The target was a DUF559 domain-containing protein from Pseudomonadota: MPLTTNARDLRKNQTDAERLLWQHLRNRQLCGQKFRRQFPIDSFIVDFVCLEVKLIVELDGGQHAKQIEYDEKRTEQLQKRGFKVIRFWNNDVLQNNAGVLESIRQEILNKG

The starting binder was a nanobody (VHH): EVQLVESGGGLVQAGGSLRLSCVASGITISDYALAWYRQPPGNERDWVATIYEEYTDYADSVKGRFTVSRDNAKNTLYLQMNSLEPEDTATYYCWDFDNEIWGQGTLVTVSS

Modelled complex:
Amino acid sequence: MPLTTNARDLRKNQTDAERLLWQHLRNRQLCGQKFRRQFPIDSFIVDFVCLEVKLIVELDGGQHAKQIEYDEKRTEQLQKRGFKVIRFWNNDVLQNNAGVLESIRQEILNKG
Amino acid sequence: EVQLVESGGGLVQAGGSLRLSCVASGITISDYALAWYRQPPGNERDWVATIYEEYTDYADSVKGRFTVSRDNAKNTLYLQMNSLEPEDTATYYCWDFDNEIWGQGTLVTVSS
């Protein structure tokens, strides 16, 4: 990633990715499953969750080694609650939305 | 069409108890993910508790003191608040994750 990307551009990409994915998840559009956004679990706020199949979808705009470690600890805690956590880069959502949706669909079908 | 109306707020002494109600119309609450949030004076809304089917979850600050429940016959969500502290002073809101609808709020004031 360019070192000169400013904070406004990063926030815009995060917001755009979340908005685009929500457009395809809401209203039971994917496999008839109900997704909810900004959902609290153990005081974590997850980007998207399907409670029926216990699937959490998280979007990420950037990775440092420190963030990867924190994400792994968060994932472990959510897994203890019975959730599977899958993560996508914001750029993948924006540039390969169909691939992201197919991955989510496969996870839903695997848990059914 | 969907409405949530909170009630039961008031002034209570520290150490006391209060039960909040959220009467729903336009939905059958047993089928929905619902939550309580609170907004302390001059602060943002904070998550308090969630209920979905048999699943309940609580913010760390209220675990062991607050209990979320529902009465499906009355289409009503409850928040039983025990061992109240001045820090619990806030406007309490009912939230519907499915329709993304807030109630109007009910004020709880805990005096020392």

Residues are numbered sequentially along each chain, not by an antibody scheme. The site centred on a target strand running from Arg36 to Ile41, which offered two arginines followed by the nonpolar Phe39, Pro40 and Ile41. Around it lay the loop residues Lys34, Asp42, Ser43, Leu51, Glu52 and Phe83, and the helical Trp22 and Arg81. The starting nanobody met this surface with all three CDRs and with framework Trp47, which rested against target Pro40 and Ser43. All structures and binding outcomes here came from computation, and none was measured.

In step 1, A33V/F97S, predicted affinity fell sharply. Binder Ala33 in CDR1 had rested against target Arg36, while Phe97 in CDR3 had covered target Arg36, Phe39 and Pro40. The variant could not be placed reliably on the target. Serine is too small and polar to replace an aromatic ring on that patch, which was a plausible cause, although the two changes were not separated.

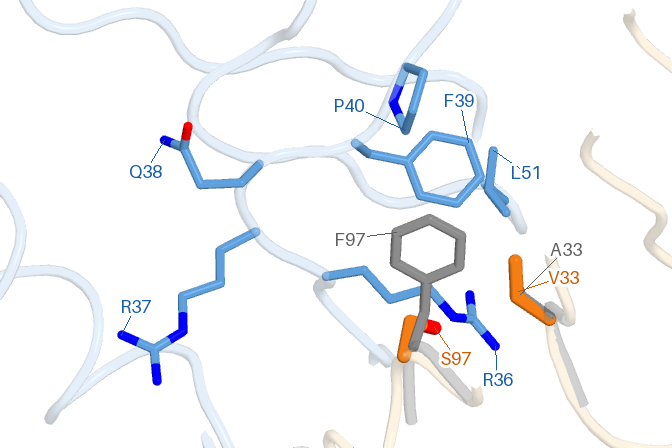
F97S and A33V laid onto the earlier pose near target Arg36, Phe39, Pro40 and Leu51, with old side chains gray, new ones orange and target residues blue. These views use one predicted model apiece and draw its polar contacts as dashes; a bond that most other predictions lack is treated as absent in the text.

Step 2, A33L/D57Y, was strongly disfavored by the calculation. Binder Asp57 in CDR2 had formed a salt bridge with target Arg81 and a hydrogen bond to the backbone of target Asp42, despite sitting near that residue's negative charge. Tyrosine removed the charge needed for the bridge, and leucine added bulk beside target Arg36. No dependable binding mode emerged to show which mattered more.

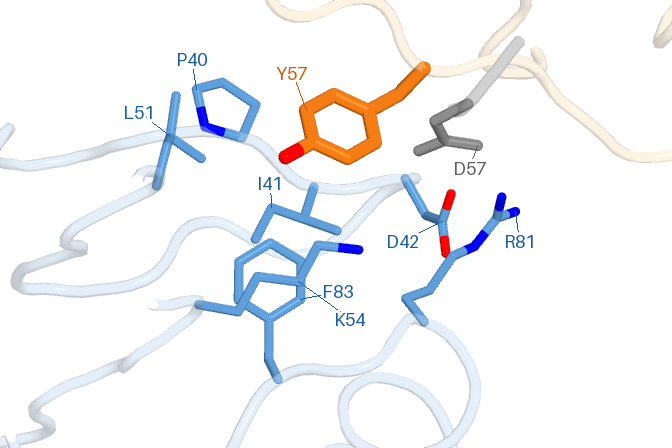
D57Y beside target Ile41, Asp42, Arg81 and Phe83.

With A33F alone in step 3, computed binding went far down. The binder's methyl group against target Arg36 became a large aromatic side chain, and the model no longer settled on a convincing complex. The space there was probably too tight for a ring.

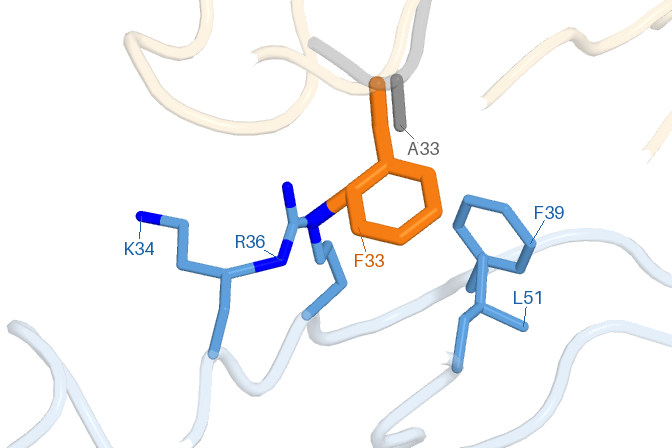
A33F among target Lys34, Arg36, Phe39 and Leu51.

Step 4 made E54D/F97L, and the predicted effect was strongly negative. Binder Glu54 in CDR2 had no lasting contact with the target, so suspicion fell on the loss of Phe97. Leucine is hydrophobic but lacks the broad, flat face that had lain against target Arg36, Phe39 and Pro40. This remained an inference, since the changes came together and the variant's placement was uncertain.

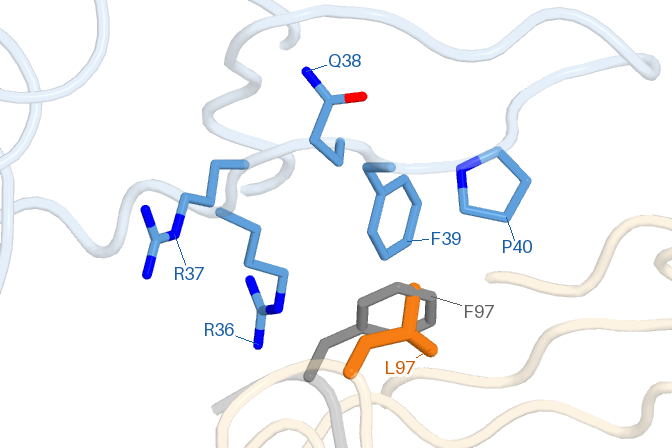
F97L against the target strand from Arg36 to Pro40.

Predicted affinity dropped steeply with E100Q in step 5. Binder Glu100 in CDR3 had made a salt bridge with target Arg37, and the variant had no well-defined bound position. Glutamine keeps nearly the same size and shape without the charge, so the charge itself appeared to be what this position supplied.

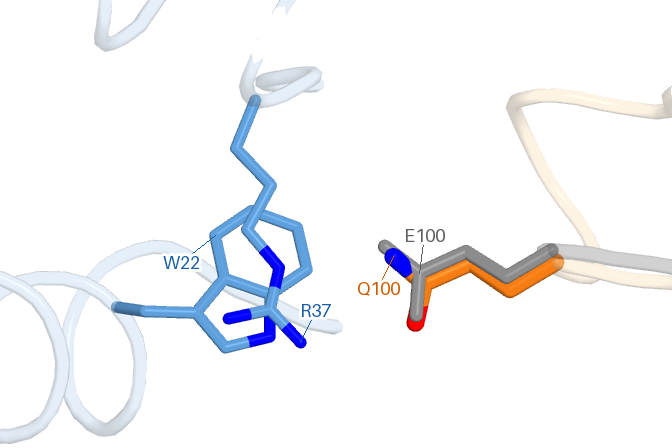
E100Q with target Trp22 and Arg37.

Step 6, Y52Q, lowered computed binding. The ring of binder Tyr52 in CDR2 had leaned on target Leu51, and a flexible, polar glutamine was presumably a poorer partner for that nonpolar side chain. The new complex was too uncertain for its contacts to be read. The starting design remained the running best.

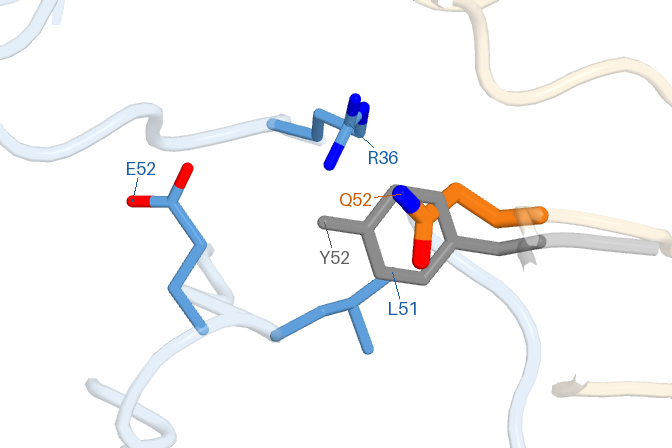
Y52Q near target Arg36, Leu51 and Glu52.

In step 7, Y55M raised predicted affinity and gave a new running best. Binder Tyr55 in CDR2 had only grazed target Phe39, Pro40, Ile41 and Arg81, and Met55 made no consistent contact in this model. The contacts therefore did not explain the gain, though removing a rigid, poorly seated ring may have helped.

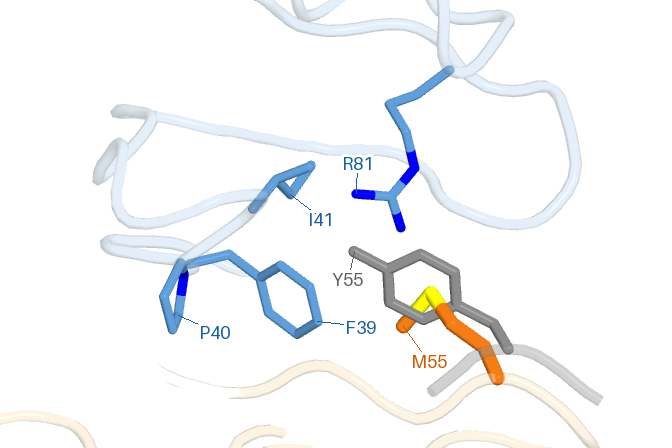
Y55M near target Phe39, Pro40, Ile41 and Arg81.

Step 8 added A33D/D57E to the Met55 design, and computed binding went down. Binder Asp33 formed salt bridges with target Lys34 and Arg36 and touched Phe39. Glu57 kept the interactions of Asp57 and also reached target Ile41. Elsewhere, binder Tyr52 gained contact with target Phe39, and binder Tyr58 a backbone hydrogen bond to target Ser43. However, binder Phe97 lost its contact with target Arg36, and binder Asp98 switched its salt bridge from Arg36 to Lys34. The new acid at position 33 may have competed with CDR3 for the arginine, so that the added contacts displaced more useful ones.

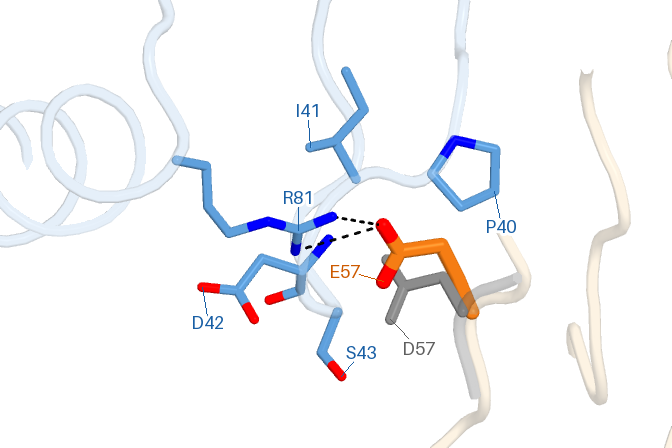
D57E beside target Ile41, Asp42, Ser43 and Arg81.

Step 9, A33V/Y52W, left predicted affinity about level and was not kept. Binder Val33 touched target Phe39 and Leu51 as well as Arg36, while Trp52 retained target Leu51 and added Phe39. The wider hydrophobic contact brought no net benefit. Valine's acceptance in this pairing also pointed toward F97S as the likelier problem in step 1.

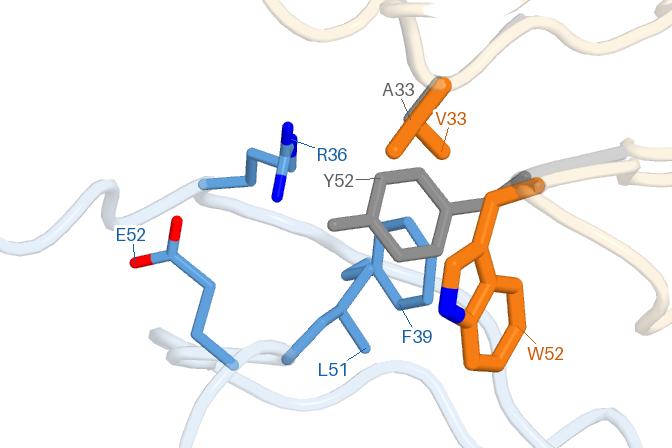
A33V and Y52W with target Arg36, Phe39, Leu51 and Glu52.

D57Y, made alone in step 10, was disfavored by the calculation. Binder Tyr57 lay against target Ile41 and Arg81, but the salt bridge to Arg81 and the hydrogen bond to the Asp42 backbone were gone. Binder Trp47 also lost touch with target Ser43. The polar interactions seemed worth more than the new packing and the relief from a nearby like charge.

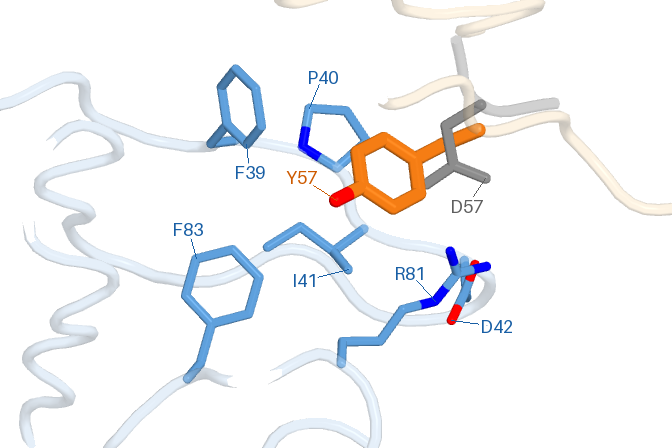
D57Y among target Phe39, Ile41, Asp42, Arg81 and Phe83.

For I29V/T56I in step 11, the predicted effect was positive, and both changes joined Met55 in the running best. Neither binder position 29 in CDR1 nor 56 in CDR2 held a stable target contact before or after. An influence on loop shape was possible, but the contacts offered no explanation, and neither change could be credited alone.

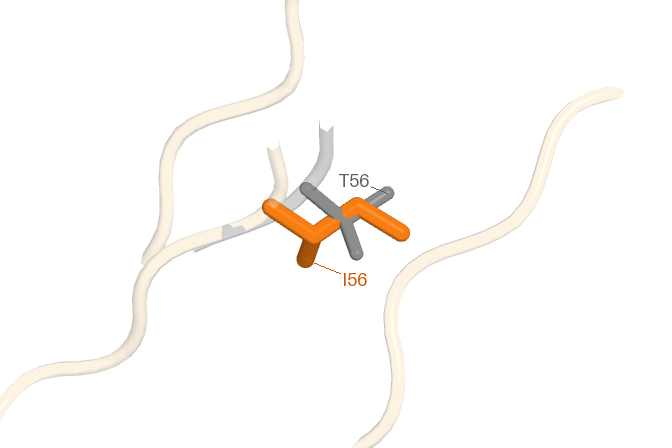
T56I, with no target residue close enough to be drawn.

Step 12, M55L/F97N, sent computed binding far down. In the running best, binder Met55 now rested on target Phe39, and Phe97 still spanned target Arg36, Phe39 and Pro40. The variant gave no trustworthy complex. Serine, leucine and asparagine at position 97 had each accompanied a large loss, suggesting a need for the aromatic ring, although each came with a second change.

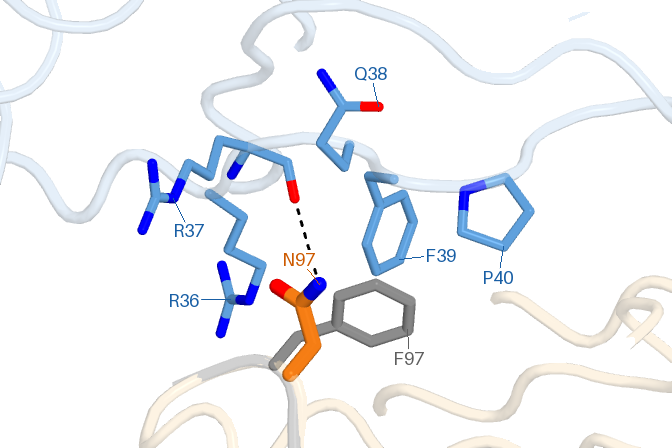
F97N against the target strand from Arg36 to Pro40.

The calculation strongly disfavored A33S/Y52G in step 13. Binder Ser33 kept the contacts that Ala33 by then made with target Arg36 and Phe39, and added a hydrogen bond to Arg36. Gly52 had no side chain with which to reach target Leu51 and may also have loosened CDR2. Taken with Y52Q, this made the missing ring the more probable cause.

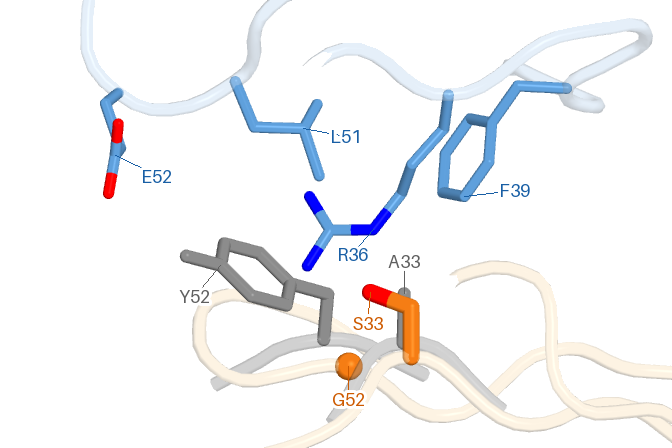
A33S and Y52G with target Arg36, Phe39, Leu51 and Glu52.

In step 14, S30R/M55Y, predicted affinity fell a long way. Binder position 30 in CDR1 had no regular target partner as serine or arginine. Tyr55 touched target Phe39 as Met55 had, but binder Ala33 lost its own contact with Phe39. A poorer fit for tyrosine would agree with step 7, though adding arginine against a largely basic site may also have contributed.

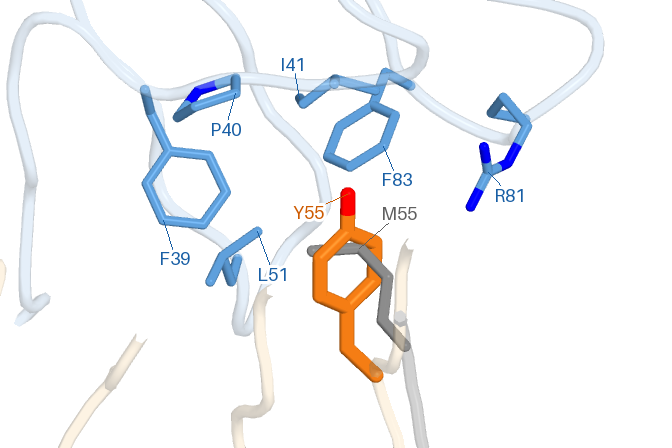
M55Y near target Phe39, Ile41, Leu51, Arg81 and Phe83.

Computed binding was essentially unchanged by T28N in step 15, and the running best kept its threonine. Neither side chain at this CDR1 position engaged the target steadily, which was consistent with a neutral exchange between small polar residues.

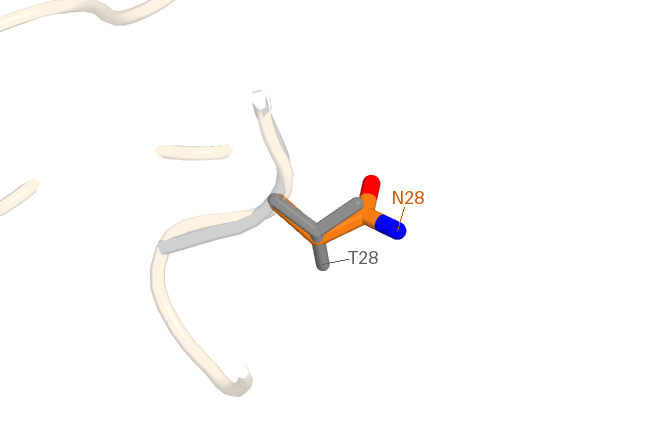
T28N with the old binder laid onto the new pose and no target residue close enough to be drawn.

Step 16, E53R/N99D, was favored by the calculation and became the running best. Binder Glu53 in CDR2 had lacked a stable partner, whereas Arg53 formed a salt bridge with target Glu52. Reversing the charge suited this acidic spot on a mostly basic surface. Binder position 99 in CDR3 made no persistent contact either way, though Asp99 could have added longer-range attraction. The bridge was the visible explanation, but its share of the gain was not isolated.

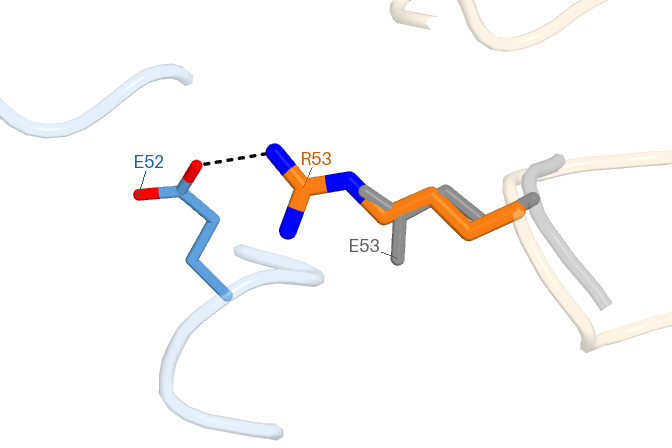
E53R with target Glu52.

The best design overall carried I29V/E53R/Y55M/T56I/N99D: EVQLVESGGGLVQAGGSLRLSCVASGITVSDYALAWYRQPPGNERDWVATIYREMIDYADSVKGRFTVSRDNAKNTLYLQMNSLEPEDTATYYCWDFDDEIWGQGTLVTVSS

Its predicted binding was far better than that of the start, and its interface was modelled with confidence. Binder Met55 lay against target Phe39 and Phe83, and binder Asp98 added a backbone hydrogen bond to target Lys34. Binder Asp57 kept its salt bridge with target Arg81 but no longer showed the hydrogen bond to Asp42.

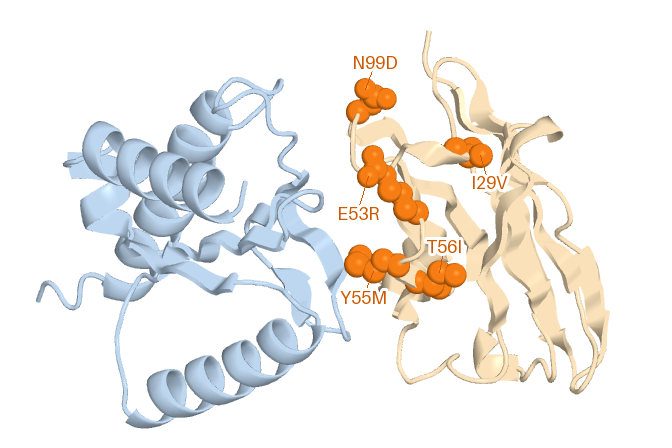
The whole final complex, with the target pale blue, the binder pale orange and the side chains that differ from the start as orange spheres.

Overall, the predictions favored a binder that covered the target's nonpolar Phe39, Pro40 and Leu51 and matched the charges around them. On the binder, that meant phenylalanine at 97, an aromatic ring at 52, methionine rather than tyrosine at 55, and a small residue at 33, where alanine sufficed and valine was tolerated alongside Trp52. The preferred charges were acids at 100 and 57, facing target Arg37 and Arg81, and probably arginine at 53, facing target Glu52. Binder Asp98, paired with target Arg36, and framework Trp47 also belonged to the interface but were never varied. Val29, Ile56 and Asp99 came with predicted gains but had no clear contact role.

The calculations argued most directly against removing the binder's negative charge at 57 or 100, putting a large ring at 33, or trading the ring at 52 for a polar side chain. Paired changes also warned against replacing Phe97, and against an acid at 33 that might draw target Arg36 away from CDR3.